# Editing a minibinder against the leucine-rich face of an acetyltransferase

The surface this binder covered was mostly helical, a stretch of leucines and a phenylalanine bordered by positively charged side chains. It belongs to an acetyltransferase, possibly a single domain of the enzyme. All structures and outcomes here were computed, and no binder was made or tested.

Target sequence: MTMDAKGPAEGIHRAGRPLRVRLRSALLLLPAWYLPSSSLRVAFHRLRGAKVSKSAEVGYSVIIDNLYPEKVVIADSATVSARTTILAHDESFAYTGRGAQVIAETRIEQGAFVGVHCVILPGVTIGSRAIVGAGSVVTRDVPPDTVVAGVPARPVTSARRAPPTA

Starting binder: HHGDRDRDRDRDRDREEDEEFLEAAIEALDEALEAILAGDRELAERQAQRIVDLPGDNPALKIAGRILASGIVTLARLRNQ

Structure prediction before any mutation:
Amino acid sequence: MTMDAKGPAEGIHRAGRPLRVRLRSALLLLPAWYLPSSSLRVAFHRLRGAKVSKSAEVGYSVIIDNLYPEKVVIADSATVSARTTILAHDESFAYTGRGAQVIAETRIEQGAFVGVHCVILPGVTIGSRAIVGAGSVVTRDVPPDTVVAGVPARPVTSARRAPPTA
Amino acid sequence: HHGDRDRDRDRDRDREEDEEFLEAAIEALDEALEAILAGDRELAERQAQRIVDLPGDNPALKIAGRILASGIVTLARLRNQ
């Protein structure tokens, strides 16, 4: 029963979300991106439907999947730093005729830290207390307590070089 | 952390006021969007003004309210030229 996490989108991908939902989401985006308090940015991401803990920290201009914010979970005490993009869908295969749309739950688990300007692909889980170095593209699950960095992100093999995070 | 406790009490009061603002603002936003889609420009603009008039001292939330209200009015006017 995890079809939502890993299953392809059903039906016509261009039929998407109702206009009311898209308008509501668009109007809520500006406060969610730019308000000067993390708790207020979190509140507006939550109003868009994202499952963001009130104890999480979300930086400026974080993109939480524009079409399916409710498929993104950010757990207690997690941090998602500025300009990071968390995706829960990928339409590229459907748009180019190469396959079905992907819609999958993406999770940032308790206490995890995602650095600035990262991209987290659909369906990825960032495990508890994991650290994602700035500028990374995360294509696979990150185990708890693991530090990853790079494009694509790979575990950092030296703990004393753990990246400084903003 | 008695200094922290004073700040915690102020933070709790501010948080409660902020949450009340957000609840009222989203209720008005949802009513405004339904009004826009129904072609009821006057109702939509009343909901936008309701957001602007919400009580509260948090300047960031007042700005957020004005952003939402402006978007509502723009959408309502575009739909009902």
């Amino acid at each position: 029963m995890t079809m939502d996490a890993k299953g392809p989108a059903e039906g016509i991908h261009r039929a998407g979300r109702p206009l009311r939902v898209r308008l509501r989401s668009a109007l809520l985006l500006l406060p969610a991106w730019y308000l000067p308090s993390s708790s207020l940015r979190v509140a507006f991401h939550r109003l868009r439907g994202a499952k963001v803990s009130k104890s999480a920290e979300v930086g400026y201009s974080v993109i939480i999947d524009n079409l399916y914010p409710e498929k993104v979970v950010i757990a207690d005490s997690a941090t998602v730093s500025a300009r990071t993009t968390i995706l829960a869908h990928d339409e590229s295969f459907a748009y180019t005729g190469r396959g079905a749309q992907v819609i999958a739950e993406t999770r940032i688990e308790q206490g995890a830290f995602v650095g600035v300007h990262c991209v987290i692909l659909p369906g990825v889980t960032i495990g508890s207390r994991a650290i994602v170095g700035a500028g990374s593209v995360v294509t696979r699950d990150v185990p708890p307590d693991t530090v990853v960095a790079g494009v694509p992100a790979r575990p950092v093999t030296s703990a004393r070089r753990a990246p400084p995070t903003a | 952390h008695h200094g922290d406790r004073d700040r915690d009490r102020d933070r709790d009061r501010d948080r409660e006021e902020d949450e009340e603002f957000l609840e009222a603002a989203i209720e008005a936003l949802d009513e405004a969007l339904e009004a826009i889609l129904a072609g009821d420009r006057e109702l939509a603009e009343r909901q936008a003004q309701r957001i602007v008039d919400l009580p509260g001292d948090n300047p960031a939330l007042k700005i957020a309210g004005r952003i939402l209200a402006s978007g509502i009015v723009t959408l309502a006017r575009l739909r009902n030229q």

The 81-residue minibinder met the target with its first and third helices. Each design was compared with its parent, the best design up to that point. Edited residues are always the binder's.

## Ile67 to Val and Leu68 to Phe

In the third helix, Ile67 rested on the target's Leu30, and Leu68 on its Leu27 and Leu28. The edits seemed to strongly disfavor the modelled complex, and no reliable pose emerged. The ring may have crowded the leucines, or valine may have covered too little.

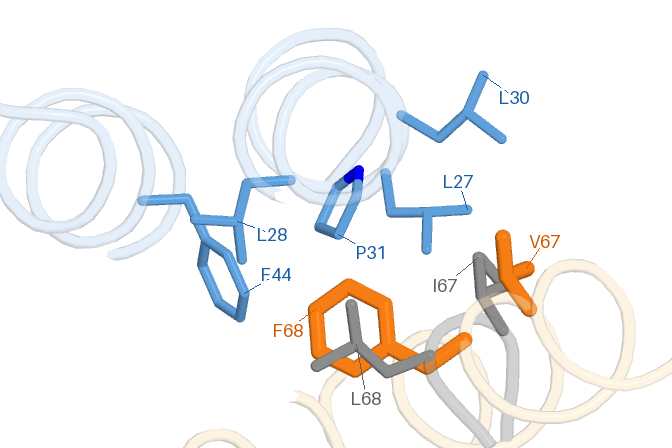
Leu68 to Phe and Ile67 to Val near target Leu27, Leu28, Leu30, Pro31 and Phe44, with old side chains gray, new ones orange and target residues blue. In every panel, a dashed line is a polar contact in that particular model; some don't hold up in repeat predictions, and the text doesn't count them.

## Leu29 to Met and Leu37 to Ala

In the first helix, Leu29 touched the target's Leu28, and Leu37 its Leu19 and Arg20. Predicted affinity fell. Met29 reached target Arg24, Leu27 and Leu28, but Ala37 held no lasting contact, a loss that may have outweighed methionine's reach.

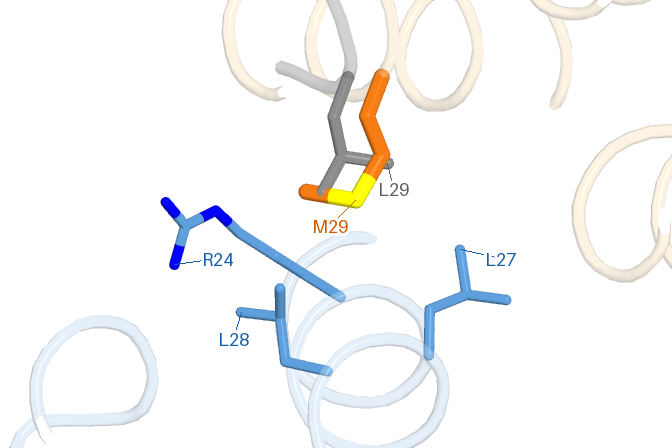
Leu29 to Met beside target Arg24, Leu27 and Leu28.

## Glu19 to Arg and Ile72 to Asn

Glu19 formed a salt bridge with the target's Lys54, while Ile72 grazed its Leu27. The result was a large loss in predicted binding, with no dependable pose. Either charge repulsion from the lysine or a polar group beside the leucine could have been responsible.

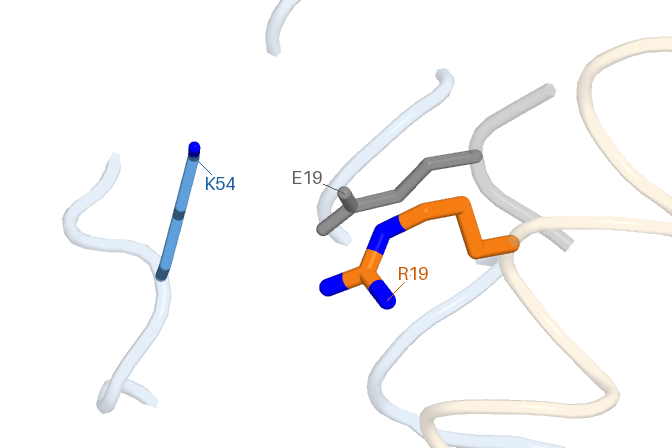
Glu19 to Arg beside target Lys54.

## Asp30 to Lys and Ile72 to Val

Asp30 paired with the target's Arg24, and Ile72 lay at the fringe of its Leu27. This variant was predicted to engage much more weakly than the parent and could not be placed confidently. Lysine probably repelled the arginine, though the smaller valine may also have mattered.

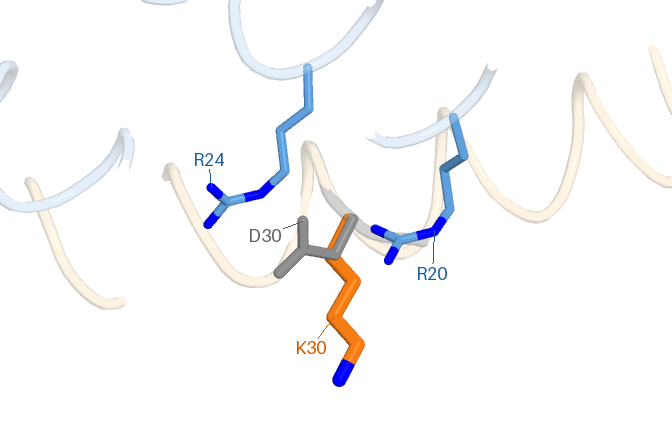
Asp30 to Lys, overlaid on the parent's pose, near target Arg20 and Arg24.

## Asp30 to Glu and Ile72 to Leu

These edits again replaced the partner of target Arg24 and the light contact with target Leu27. When they were modelled, the complex was about as stable as before, so the parent stayed. Glu30 kept the salt bridge and Leu72 packed against Leu27. Preserving charge and hydrophobic bulk apparently sufficed.

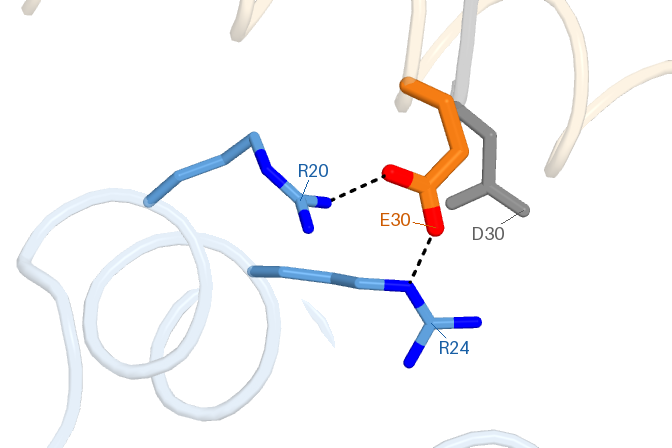
Asp30 to Glu near target Arg20 and Arg24.

## Leu29 to Ile and Ala60 to Lys

Leu29 lay against the target's Leu28, and Ala60, in the third helix, against its Pro36. The pair seemed to leave predicted binding unchanged and was not kept. Lys60 hydrogen-bonded to the Pro36 backbone and also touched target Ser37 and Leu40, while Ile29 only brushed the target. Gain and loss may have cancelled.

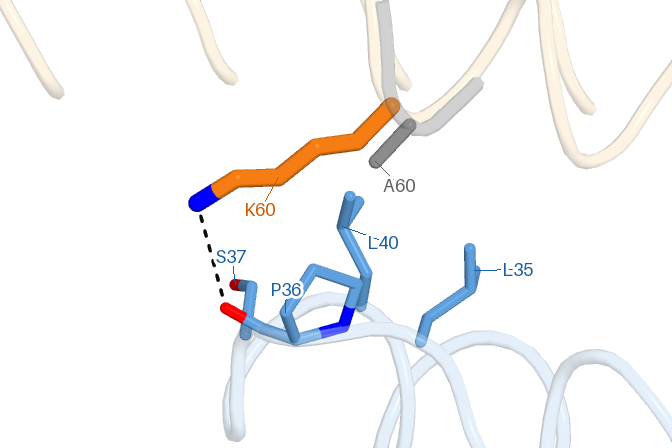
Ala60 to Lys near target Leu35, Pro36, Ser37 and Leu40.

## Ile67 to Val and Ile72 to Gln

Ile67 sat on the target's Leu30, and Ile72 just reached its Leu27. Predicted affinity dropped steeply. The replacements made the same contacts, so the interface offered little explanation. Perhaps the binder's own packing suffered.

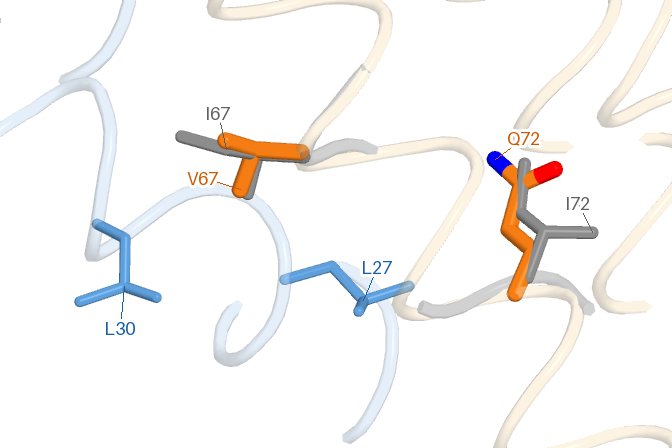
Ile67 to Val and Ile72 to Gln near target Leu27 and Leu30.

## Leu22 to Pro and Ile72 to Asp

Leu22, in the first helix, covered the target's Phe44, and Ile72 skimmed its Leu27. Computed binding showed a large loss, and no trustworthy pose was found. Proline tends to break helices and aspartate suits oily surroundings poorly, so both were plausible causes.

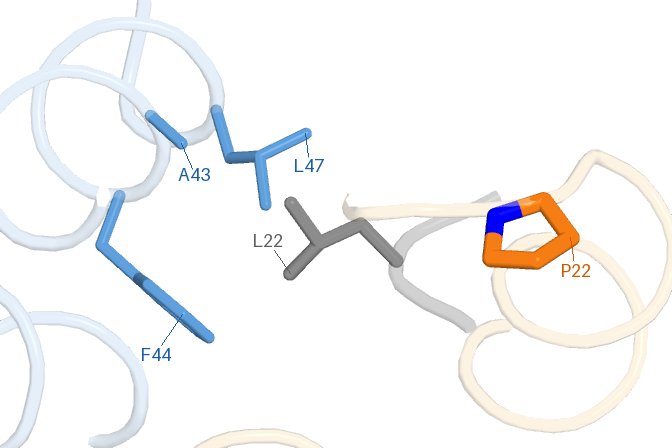
Leu22 to Pro, overlaid on the parent's pose, near target Ala43, Phe44 and Leu47.

## Ala64 to Phe and Leu75 to Phe

In the third helix, Ala64 nestled among the target's Pro31, Leu35 and Phe44, and Leu75 met its Leu23 and Leu27. The variant was expected to bind far less strongly and had no convincing pose. A ring may not have fitted where alanine sat, though the edits were not separated.

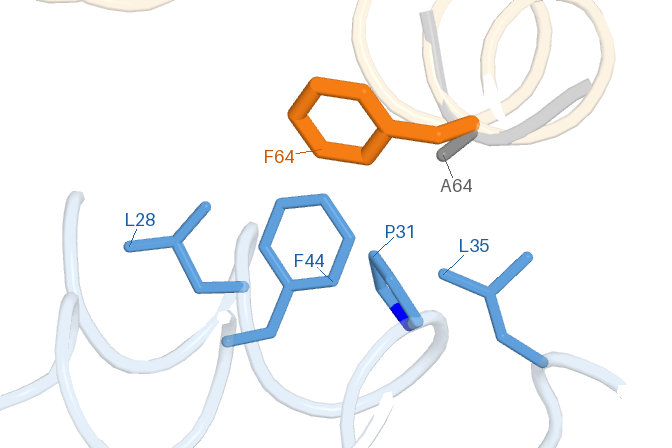
Ala64 to Phe near target Leu28, Pro31, Leu35 and Phe44.

## Asp18 to Pro and Leu37 to Pro

Asp18 had no regular partner, while Leu37 leaned on the target's Leu19 and Arg20. The modelled complex was destabilized. Pro18 grazed target Leu40, Pro37 lost contact, and the binder's Leu75 left target Leu27. Lost packing and a strained first helix probably contributed.

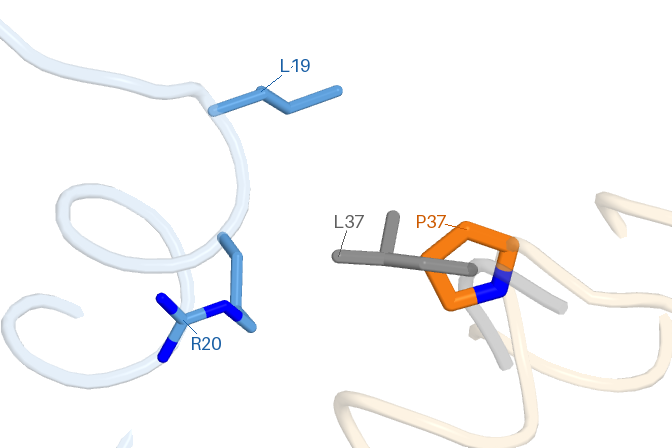
Leu37 to Pro near target Leu19 and Arg20.

## Leu37 to Arg and Leu75 to Tyr

Leu37 covered the target's Leu19 and Arg20, and Leu75 its Leu23 and Leu27. These edits seemed to weigh heavily against the predicted complex. Tyr75 retained both partners, but Arg37 had none. Like alanine and proline, it gave up the leucine's packing, and it may also have repelled Arg20.

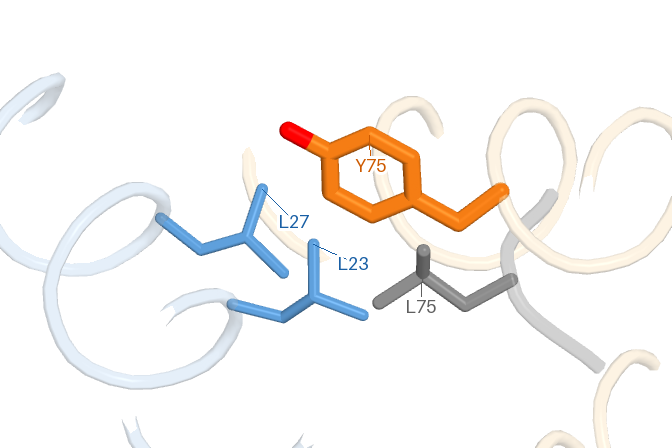
Leu75 to Tyr near target Leu23 and Leu27.

## Glu17 to Arg and Gly71 to Met

Glu17 made no steady contact, and Gly71, in the third helix, scarcely met the target's Leu27. Predicted affinity rose, and this design became the parent.

Met71 packed against target Leu27 and Pro31, plausibly filling space that glycine had left empty. Arg17 found no partner, though an indirect effect remained possible. The pose also shifted: the binder's Asp18 and Asp30 gained salt bridges to target Arg46 and Arg20, respectively. Its Leu22 moved from target Phe44 to Arg46, and its Leu68 left target Leu27.

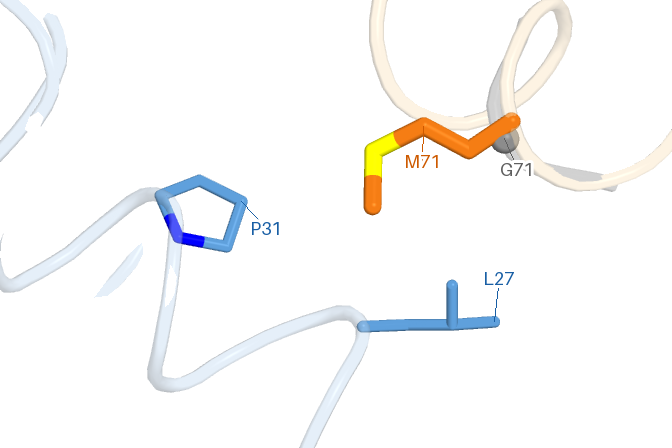
Gly71 to Met near target Leu27 and Pro31, with the old binder overlaid on the new pose.

## Ile26 to Gln and Ala38 to Asn

In the new parent's first helix, Ile26 touched the target's Arg24 and Leu47, while Ala38 had no partner. The result was a gain in predicted binding, and both edits were carried forward. Gln26 hydrogen-bonded to the Leu47 backbone, which isoleucine's side chain cannot do. Asn38 made no lasting contact, leaving that bond the likelier explanation.

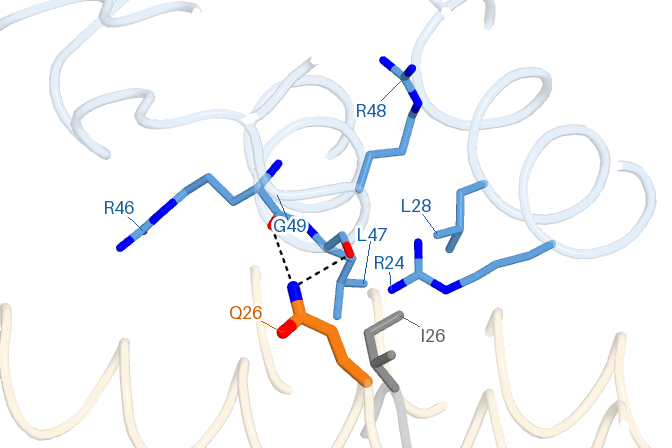
Ile26 to Gln near target Arg24, Leu28, Arg46, Leu47, Arg48 and Gly49.

## Leu37 to Ile and Asn38 to Ala

Leu37 now spanned the target's Leu19, Arg20 and Leu23, and Asn38 lay clear of the target. The variant was predicted to bind about as strongly as the parent, which stayed. Ile37 touched only Arg20, apparently enough, and Ala38 made no contact. This hinted that Gln26 had supplied the previous gain.

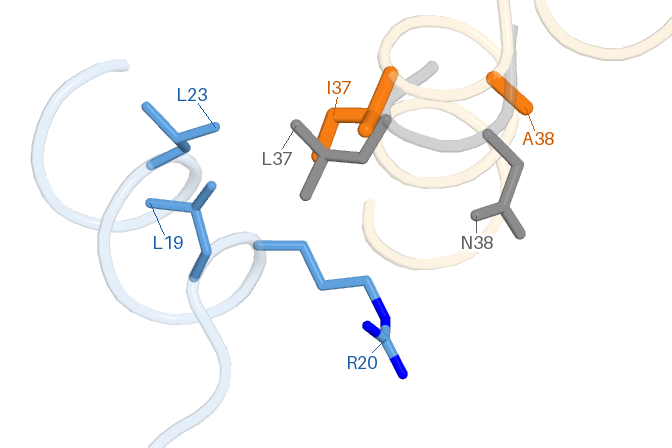
Leu37 to Ile and Asn38 to Ala, with target Leu19, Arg20 and Leu23.

## Arg11 to Glu and Glu34 to Trp

In the first helix, Arg11 had no partner and Glu34 brushed the target's Arg20. The modelled complex was essentially unaffected, and neither edit was kept. Glu11 stayed out of contact and Trp34 merely grazed Arg20, suggesting that both positions were peripheral.

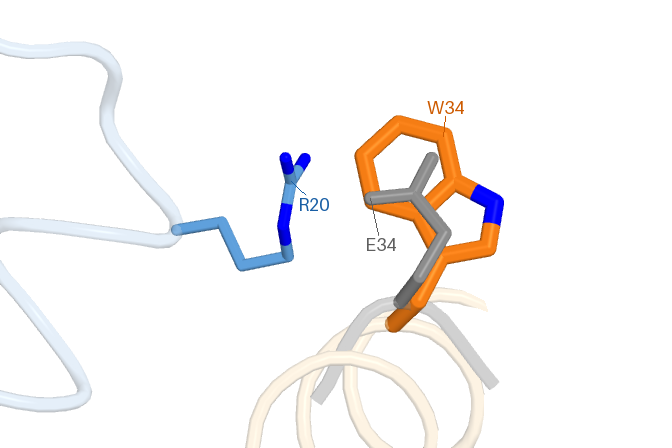
Glu34 to Trp beside target Arg20.

## Leu22 to Ile and Ile67 to Thr

Leu22 rested on the target's Arg46 and Leu47, and Ile67 now on its Phe44. The edits seemed to sharply disfavor the computed complex. In a shifted pose, Ile22 met Phe44 and Leu47, while Thr67 lost contact. The binder's Asp18 salt bridge and Gln26 bond to the target backbone disappeared, and new contacts elsewhere apparently did not compensate.

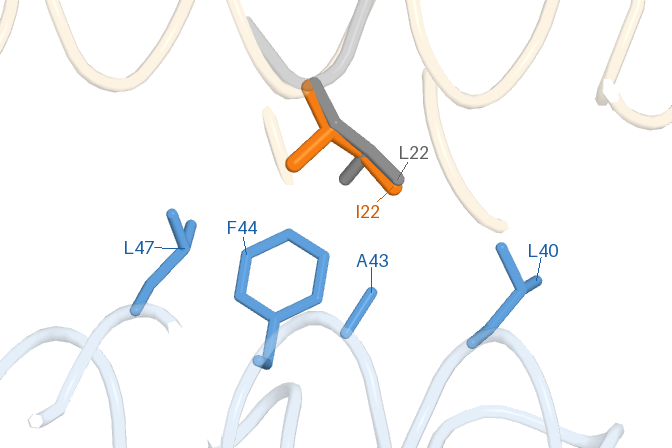
Leu22 to Ile near target Leu40, Ala43, Phe44 and Leu47, with the old binder overlaid on the new pose.

## Leu22 to Trp and Leu75 to Met

Leu22 lay on the target's Arg46 and Leu47, and Leu75 on its Leu27. Predicted affinity plunged, leaving no reliable pose. Tryptophan may have been too bulky, or flexible methionine a poor substitute for leucine.

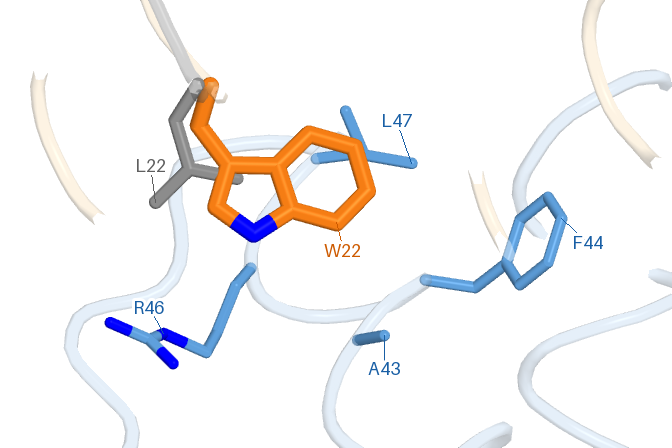
Leu22 to Trp, overlaid on the parent's pose, near target Ala43, Phe44, Arg46 and Leu47.

## Leu22 to Ser and Ala64 to Leu

Leu22 covered the target's Arg46 and Leu47, and Ala64 sat against its Phe44. Predicted binding suffered a large loss. The pose shifted, with Ser22 hydrogen-bonding to the Leu47 backbone and Leu64 only skimming target Leu27, Leu28 and Leu47. The binder's Ala60, Leu61 and Ile67 lost their earlier partners, perhaps because the larger residue at 64 displaced the third helix.

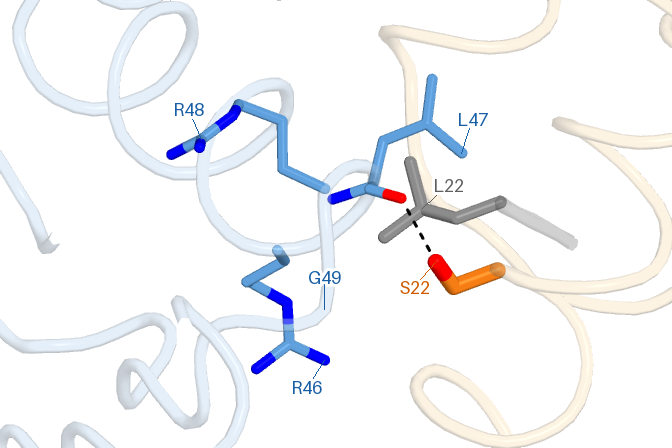
Leu22 to Ser near target Arg46, Leu47, Arg48 and Gly49, with the old binder overlaid on the new pose.

## The final design

The best design carried Glu17 to Arg, Ile26 to Gln, Ala38 to Asn and Gly71 to Met. It was predicted to bind far better than the start, with a confidently modelled interface.

Final binder: HHGDRDRDRDRDRDRERDEEFLEAAQEALDEALEAILNGDRELAERQAQRIVDLPGDNPALKIAGRILASMIVTLARLRNQ

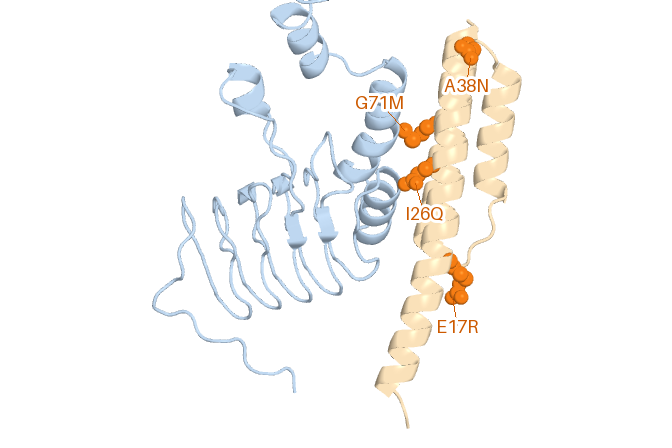
The final complex, with the target pale blue, the binder pale orange and side chains that differ from the start as orange spheres.

## What this target wants from a binder

The predictions favored a hydrophobic center. On the binder's third helix, that meant a small Ala64 and larger Ile67 and Leu68 against target Phe44, Met71 over target Leu27 and Pro31, and Leu75 on Leu27. On the first helix, it meant Leu22 against target Arg46 and Leu47, Leu29 and Leu33 around target Arg24, and leucine or isoleucine at 37.

Around that center, the models favored polar partners. The binder's Gln26 bonded to the target's Leu47 backbone, while its Asp14 paired with target Lys54, Asp18 with Arg46, and Asp30 with Arg20 and Arg24. Glutamate also served at 30 in the starting design.

The predictions argued against positive charges facing that basic rim, prolines in the first helix, bulk at 64, smaller residues at 67, polar ones at 72, and replacing Leu22 or Leu75. Because edits always came in pairs, these preferences are inferences from recurring patterns.